Engineer: The binder covers a surface where aromatic side chains lie among acidic loops, on a DUF6678 family protein from Listeria welshimeri.

The target sequence is METRIDKYNEYKYYLAQHDDWITKLKLRVANITKEKKLYPIMNDSKWLSLQFAIDESLAFPPPYIDKYVTDEKEPDLTEIYQKIPTYHGDWSNYYEEGLPPLFNIEWLKVIPKYSQFQGHLIDGEIFDETIAFRELLLKENIPYEEERGVFTIYGYQSAH

The starting design, a 92-residue minibinder, is SRIKEELRAMGPIRGKILALIRIYPLVRFWFDVEGINDQDRLDQLQEIIREMDEEGELSEESKERLRELISEVDLPEEIRELIEELLEVALE

In silico complex, binder last:
């Protein structure tokens, strides 16, 4: 198992290896957040702490729906409260994995439940980590909103 | 890291689903870097992921469409190679 320092160094190395791509992307993100008046809530360190805590403490990495700052279209949230995901979330840091560069996360909606696929004629068993996930967020001091078992974690948020 | 071995070790169904899920953010990342607005392609990739997630398998038509969606994108070699490795697992 990698340490938190190892994960942080891997992320920094990844950013350094693609500096030209990352610089262009940072500029696009900064322009969009300024235009939409979005203010930072999470930083890279807090995102990495969350990722490590998930790997360290949970039985499965929770499914999520993400919104990038650079996304033009809102994700489809029509069934977010009714449908249990049949997959695990991929919380890896690199562009070739689950999450974008962390500064491009506008928000995540985390659904800490999973239904194991067992065949077309068999309902899947449900695995629920809502309580463990909530405790993890509190322990790591990660701000969140919770509605009907779905957790919203903002990278950036509008002022109210 | 060597992603194909990791995905295959997760089992044939889960490994394929995870392979498909990883293709989408690679395409999104490159579109974001270049400022490319091709939401229709991104939506079609998500439909294929949803099919695998809901059906547990992809139709041959959906497999061919996935290959077409990727082949039509001008990707840097590094990203293309990663996607090709993911496709190998996803389409086994």
């Amino acid at each position: 198992m990698e340490t938190r320092i190892d994960k942080y160094n891997e992320y920094k190395y990844y950013l350094a290896q693609h500096d030209d791509w990352i610089t262009k992307l940072k500029l696009r993100v900064a322009n969009i957040t300024k235009e939409k008046k979005l203010y930072p809530i999470m930083n890279d360190s807090k995102w990495l702490s969350l990722q490590f805590a998930i790997d360290e403490s949970l039985a499965f990495p929770p499914p999520y729906i993400d919104k990038y700052v650079t996304d033009e279209k809102e994700p489809d949230l029509t069934e977010i409260y009714q449908k249990i995901p049949t997959y695990h979330g991929d919380w890896s840091n690199y562009y070739e994995e689950g999450l974008p560069p962390l500064f491009n996360i506008e928000w995540l909606k985390v659904i800490p439940k999973y239904s194991q696929f067992q065949g077309h004629l068999i309902d899947g068993e449900i695995f629920d980590e809502t309580i463990a996930f909530r405790e993890l967020l509190l322990k790591e001091n990660i701000p969140y909103e919770e509605e009907r078992g779905v957790f919203t974690i903002y990278g950036y948020q509008s002022a109210h | 890291s060597r992603i194909k071995e990791e995905l295959r070790a997760m089992g044939p169904i889960r490994g394929k689903i995870l392979a498909l899920i990883r293709i989408y953010p690679l395409v999104r990342f490159w579109f974001d870097v270049e400022g490319i607005n091709d939401q229709d392609r991104l939506d079609q990739l998500q439909e294929i992921i949803r099919e695998m997630d809901e059906e547990g398998e992809l139709s041959e038509e959906s497999k061919e469409r996935l290959r077409e969606l990727i082949s039509e994108v001008d990707l840097p070699e590094e990203i293309r190679e990663l996607i090709e490795e993911l496709l190998e697992v996803a389409l086994e």

How do they meet?

Analyst: The binder's second helix runs across the target's Trp21, Tyr68 and Glu97, with its third and fifth helices adding contacts. Every structure and effect here comes from comparing computed models, not from measurement.

Engineer: Trial 1 is Leu82→Lys/Leu86→His, in the binder's fifth helix. Do we lose affinity?

Analyst: No, a large gain is predicted. Neither leucine has a steady contact. Lys82 forms a salt bridge with the target's Glu97 and hydrogen-bonds to the Tyr95 backbone, while His86 grazes Glu97. Positive charge plausibly suits this acidic loop, though the substitutions aren't tested separately. Both carry forward.

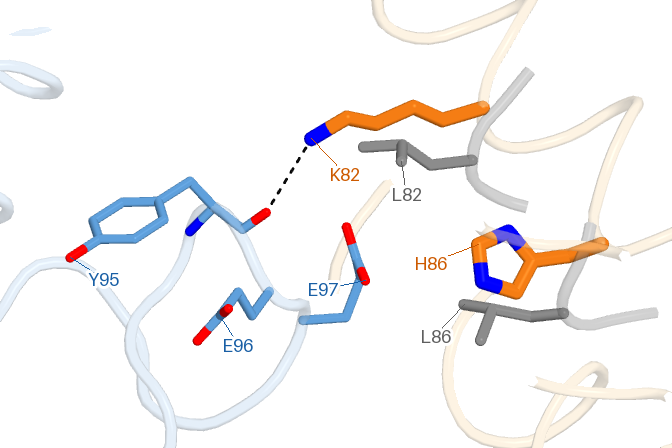
Leu82→Lys/Leu86→His beside the target's Tyr95, Glu96 and Glu97, with old side chains gray, new ones orange and target residues blue. In every panel, a dashed line is a polar contact in that particular model; the text counts only contacts that most of the models share.

Engineer: Does Trp30→Tyr/His86→Phe weaken or strengthen binding?

Analyst: It greatly weakens predicted binding against the best design so far, and both are dropped. Trp30, in the second helix, rests on the target's Trp21, and His86 brushes Glu97. The variant has no reliable pose, so I can only suggest that a smaller ring covers Trp21 poorly, or that phenylalanine dislikes its acidic surroundings.

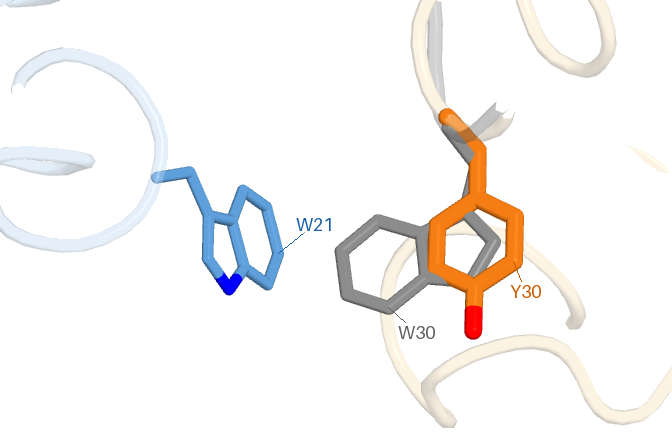
Trp30→Tyr near the target's Trp21, overlaid on the earlier design's pose.

Engineer: Does Val33→Thr/Gly35→Asn strengthen or weaken the complex?

Analyst: It weakens the modelled complex sharply, so neither stays. Thr33 lies against the target's Trp21 as valine does, but loses a backbone hydrogen bond to the target's Arg28. Asn35, in the following loop, hydrogen-bonds to that arginine, which glycine only skims. The contacts don't readily explain so large a loss; a hydroxyl may suit the tryptophan less, or the loop may need glycine's flexibility.

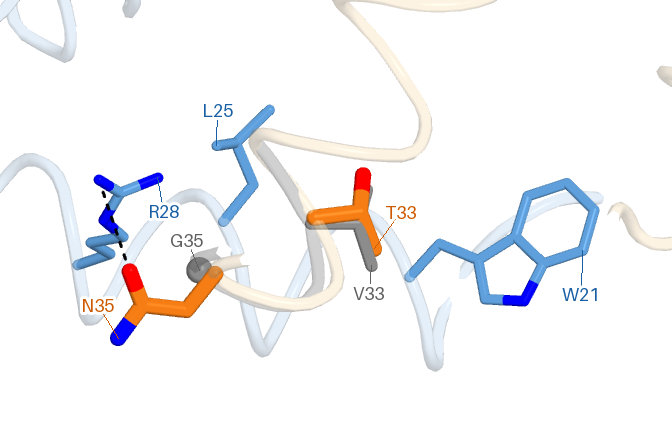
Val33→Thr/Gly35→Asn with the target's Trp21, Leu25 and Arg28.

Engineer: Up, down or flat: how does Val33→Gln/Lys82→Ser affect binding?

Analyst: Far down in the prediction, and both are discarded. No dependable pose emerges. Glutamine puts a longer, polar side chain where valine meets the target's Trp21, and serine lacks the charge and reach of lysine for Glu97. Either could be responsible.

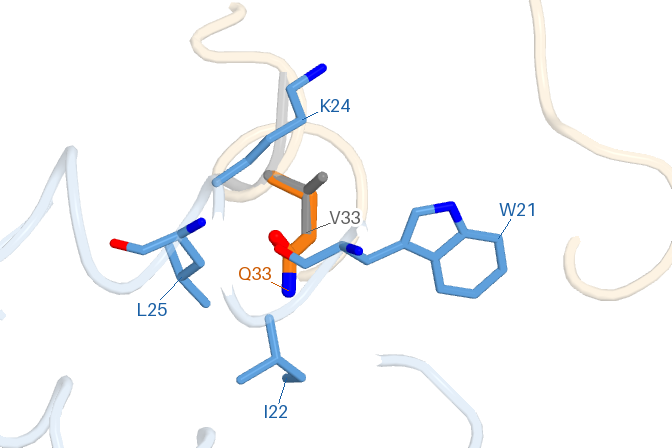
Val33→Gln near the target's Trp21, Lys24 and Leu25, superimposed on the earlier pose.

Engineer: If we make Arg28→Leu/Gln39→Asn, do we lose affinity?

Analyst: Yes, predicted affinity falls steeply, so we keep neither. The binder's Arg28, in the second helix, lies on the target's Tyr68 and pairs with Asp71; Gln39, in the third, leans on Lys73. The variant can't be placed with confidence, but leucine cannot make that salt bridge, and asparagine has less reach.

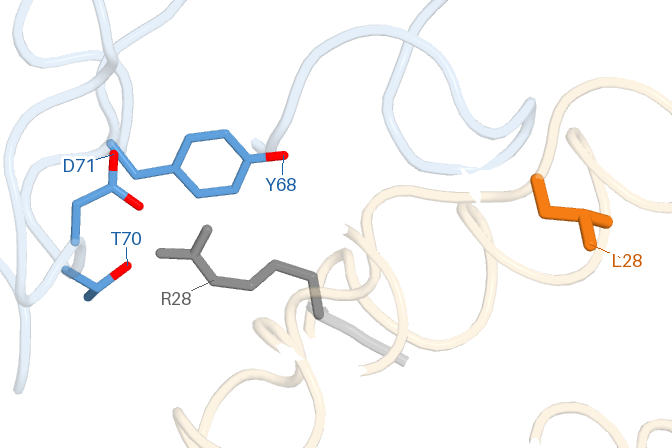
Arg28→Leu by the target's Tyr68, Thr70 and Asp71, overlaid on the earlier pose.

Engineer: Does Arg22→His/Arg28→Trp, both in the second helix, weaken or strengthen binding?

Analyst: It weakens predicted binding severely, and both are rejected. The binder's Arg22 sits against the target's Glu97, and its Arg28 pairs with Asp71. The new pose is uncertain, though removing positive charges from an acidic surface is a plausible cause.

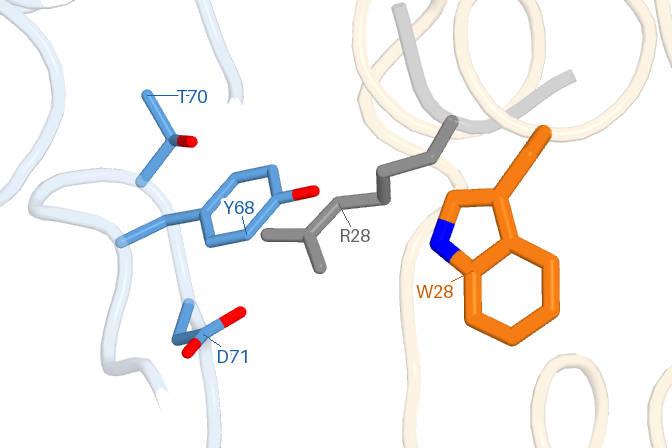
Arg28→Trp by the target's Tyr68, Thr70 and Asp71, placed on the earlier pose.

Engineer: Does Ile13→Val strengthen or weaken the complex?

Analyst: Neither, in the model. This second-helix position has no lasting target contact with either residue, so trimming a methyl group presumably goes unnoticed. Isoleucine stays.

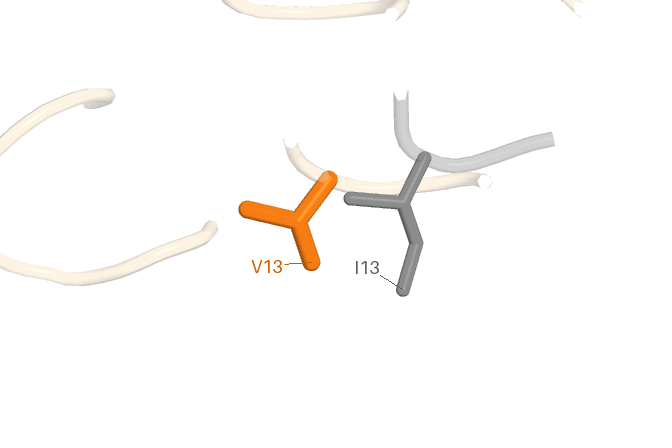
Ile13→Val, with no target residue near enough to draw.

Engineer: Is binding up, down or flat with Asp32→Lys/Asn37→Tyr?

Analyst: Well down, by prediction, and neither is kept. Asp32, late in the second helix, hydrogen-bonds to the target's Thr70 and, through its backbone, to the target's Arg28. Asn37, in the next loop, only grazes Glu72. Without a trustworthy pose I can only suspect that the larger side chains fit badly, even with acidic target residues near the lysine.

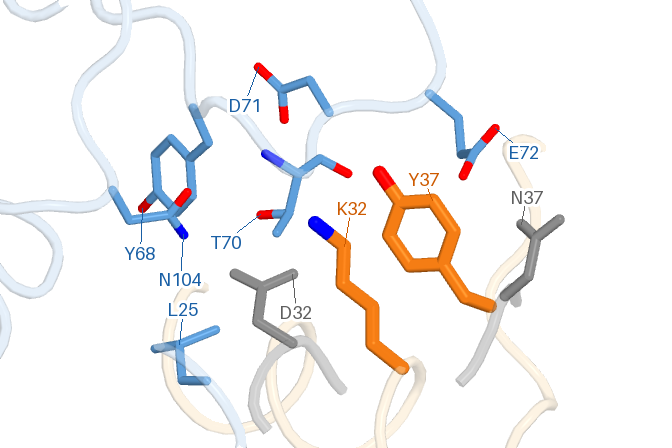
Asp32→Lys/Asn37→Tyr near the target's Thr70, Asp71 and Glu72, overlaid on the earlier pose.

Engineer: Do we lose affinity with Arg22→Leu/Gly35→Ile?

Analyst: Yes, a large loss is predicted, with no convincing pose, so both go. Leucine removes the positive charge beside the target's Glu97, and isoleucine puts a branched side chain in the loop near the target's Arg28. Both positions figure in earlier losses, but never alone.

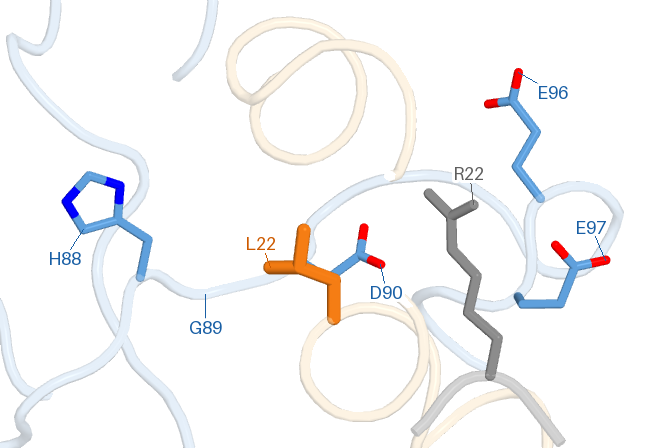
Arg22→Leu near the target's Asp90, Glu96 and Glu97, superimposed on the earlier pose.

Engineer: Does Pro25→His, in the middle of the second helix, weaken or strengthen binding?

Analyst: It clearly strengthens predicted binding, and His25 carries forward. Proline simply rests on the target's Glu97. Histidine sits against Glu97 and Gly98 and hydrogen-bonds to their backbone and to Asp66. The pose shifts: the binder's Arg14 and Ile17 settle onto the target's Tyr87, while its Lys82 releases the Tyr95 backbone. The gain may reflect the new hydrogen bonds, the shift, or a helix relieved of proline.

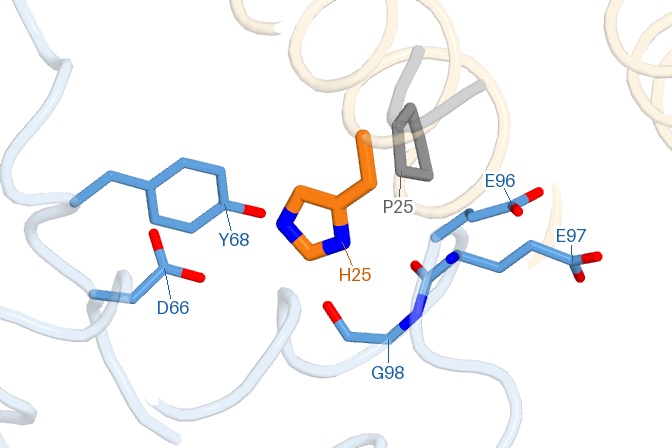
Pro25→His with the target's Asp66, Glu97 and Gly98.

Engineer: Does Asp53→Asn strengthen or weaken the complex?

Analyst: Neither; the prediction holds steady, and aspartate stays. Both residues hydrogen-bond from the third helix to the target's Thr86, which suggests that charge matters little here. The binder's Arg14 adds a hydrogen bond to His88 without evident benefit.

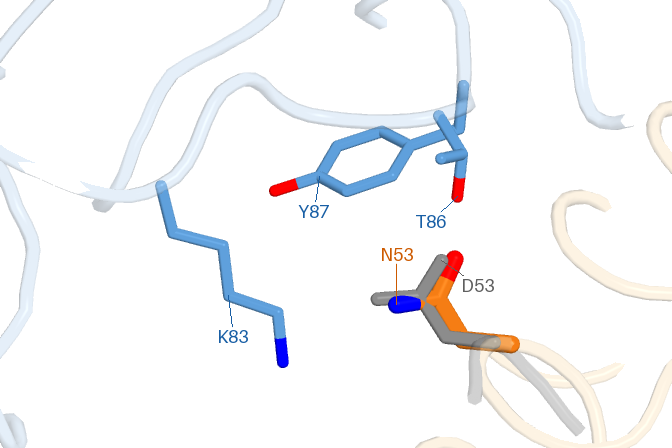
Asp53→Asn with the target's Lys83, Thr86 and Tyr87.

Engineer: Up, down or flat for His25→Arg/Asp32→Asn?

Analyst: Predicted binding is flat, so neither is adopted. Arg25 turns histidine's hydrogen bond with the target's Asp66 into a salt bridge and keeps the Gly98 backbone bond. Asn32 retains Thr70 and adds hydrogen bonds to Asp71. But the binder's Arg14 comes off the target's Tyr87 and His88, and its Leu18 off Asp90, so gains and losses may cancel.

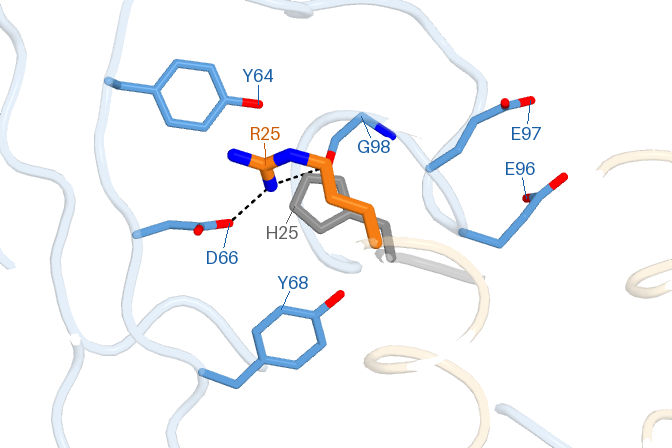
His25→Arg with the target's Asp66, Glu97 and Gly98.

Engineer: If we make Arg2→Met/Asp32→Asn, do we lose affinity?

Analyst: No, predicted affinity is kept, but the best design so far stands. Methionine gives up arginine's hydrogen bond from the first helix to the target's Tyr94, and Asn32 again bonds to Thr70 and Asp71. Position 32 seems to tolerate a small polar residue, charged or not. The binder's Val33 also loses its backbone bond to the target's Arg28, so that bond may be dispensable.

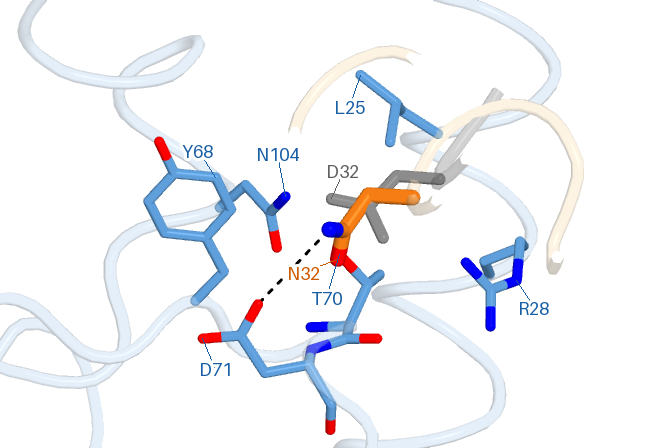
Asp32→Asn with the target's Arg28, Thr70 and Asp71.

Engineer: Does Arg14→Lys weaken or strengthen binding?

Analyst: Neither; predicted binding is steady, and arginine remains. From early in the second helix, arginine lies against the target's Tyr87 and His88, and lysine against Tyr87 alone. Either long, basic side chain appears adequate.

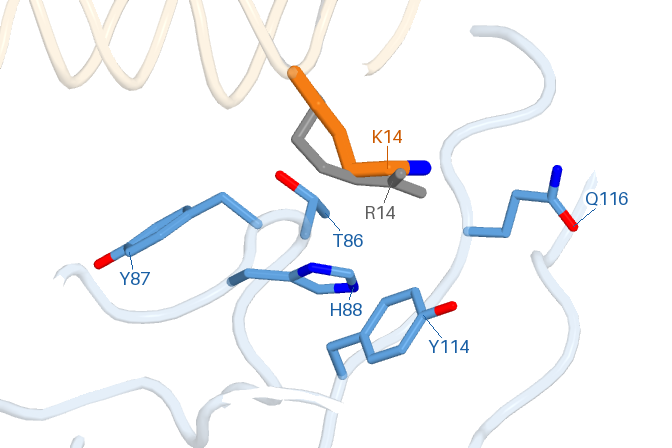
Arg14→Lys with the target's Tyr87 and His88.

Engineer: Does Trp30→Phe/Glu54→Ala strengthen or weaken the complex?

Analyst: It plainly weakens the modelled complex, and both are set aside. Phe30 fails to hold tryptophan's contact with the target's Trp21. Ala54, in the third helix, merely brushes the target's Lys83, where glutamate forms a salt bridge. Either loss could matter, though both smaller rings tried at position 30 come with setbacks.

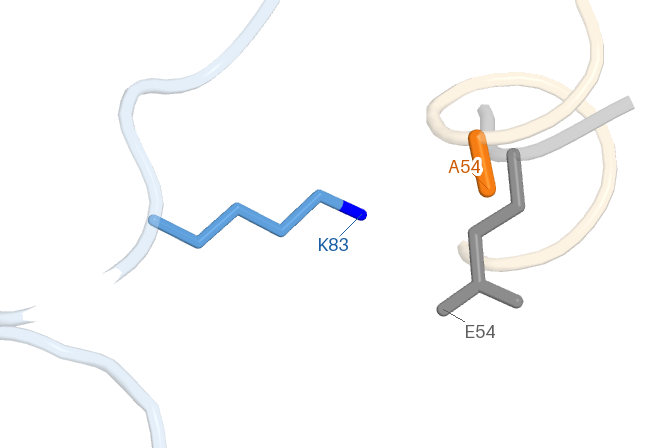
Glu54→Ala beside the target's Lys83.

Engineer: Is binding up, down or flat with Ile79→Val?

Analyst: Flat, as computed, so isoleucine is retained. Both residues reach the target's Trp21 from the fifth helix, and the slightly smaller hydrophobic side chain apparently covers it well enough.

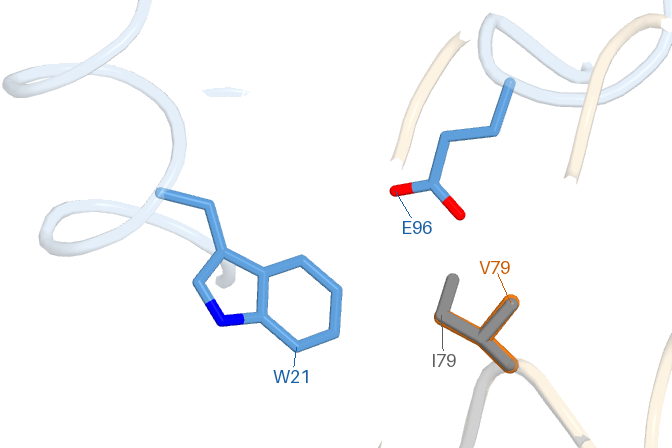
Ile79→Val with the target's Trp21 and Glu96.

Engineer: Do we lose affinity with Ile17→Arg/Glu34→Met, both in the second helix?

Analyst: No, a clear gain is predicted, and both carry forward. Arg17 lies on the target's Tyr87, as isoleucine does. Met34 only skims the target's Lys24 and Arg28, giving up glutamate's salt bridge and backbone hydrogen bond, and the binder's His25 loses its bond to Asp66. These contacts don't explain the gain. Both substitutions make the binder less negative, which might suit the acidic loops.

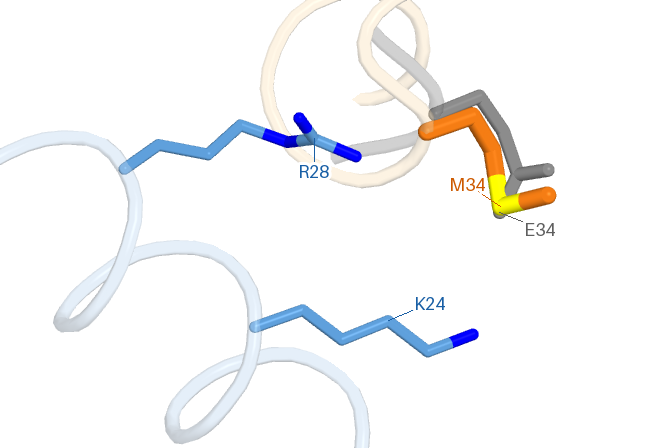
Glu34→Met with the target's Lys24 and Arg28.

Engineer: Does Phe29→Leu/Val33→Ser, also in the second helix, weaken or strengthen binding?

Analyst: It weakens predicted binding heavily, and neither is kept. Leu29 still meets the target's Trp21 and Pro101 but loses phenylalanine's contact with Glu96. Ser33 touches Trp21 without valine's backbone bond to the target's Arg28. The binder's Trp30 and Pro76 also pull away from Trp21, so the smaller side chains probably loosen the whole cluster around it.

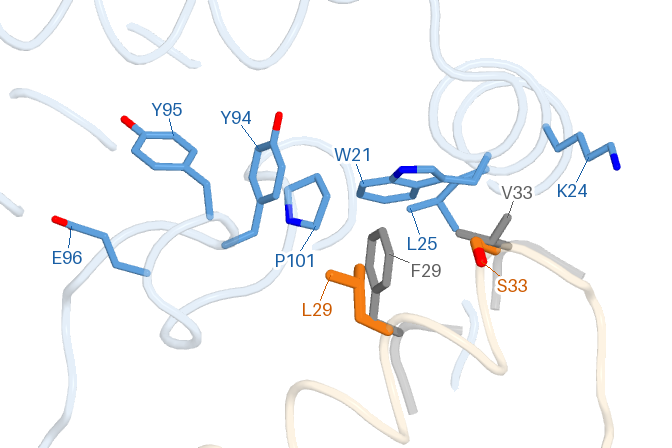
Phe29→Leu/Val33→Ser with the target's Trp21, Glu96 and Pro101.

Engineer: Which design comes out best overall?

Analyst: The one carrying Ile17→Arg/Pro25→His/Glu34→Met/Leu82→Lys/Leu86→His. Its interface is confidently modelled, and it is predicted to bind far better than the start.

Its sequence is SRIKEELRAMGPIRGKRLALIRIYHLVRFWFDVMGINDQDRLDQLQEIIREMDEEGELSEESKERLRELISEVDLPEEIREKIEEHLEVALE

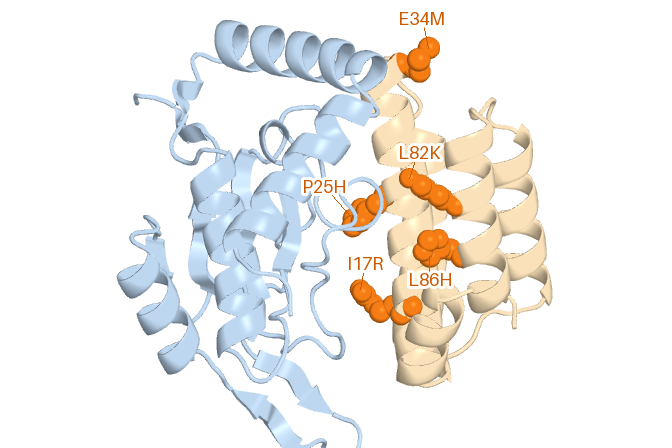
The final complex, with the target pale blue, the binder pale orange and side chains that differ from the start as orange spheres.

Engineer: What does this target want from a binder?

Analyst: The predictions favor a hydrophobic cluster around the target's Trp21, built from the binder's Phe29, Trp30, Val33, Pro76 and Ile79, with valine also acceptable at 79. Beside it they favor basic side chains facing the target's acids: in the final model the binder's Arg22 pairs with Asp90, its Arg28 with Asp66 and Asp71, and its Lys82 with Glu96. Position 25 does well with a hydrogen-bond donor, histidine or probably arginine, for the backbone around the target's Gly98. Position 32 suits aspartate or asparagine against the target's Thr70.

They argue against smaller rings or leucine in place of the aromatics at 29 and 30, polar residues at 33, replacing Gly35, and removing the positive charges at 22, 28 and 82. Those warnings all rest on paired substitutions, so each is an inference about its position.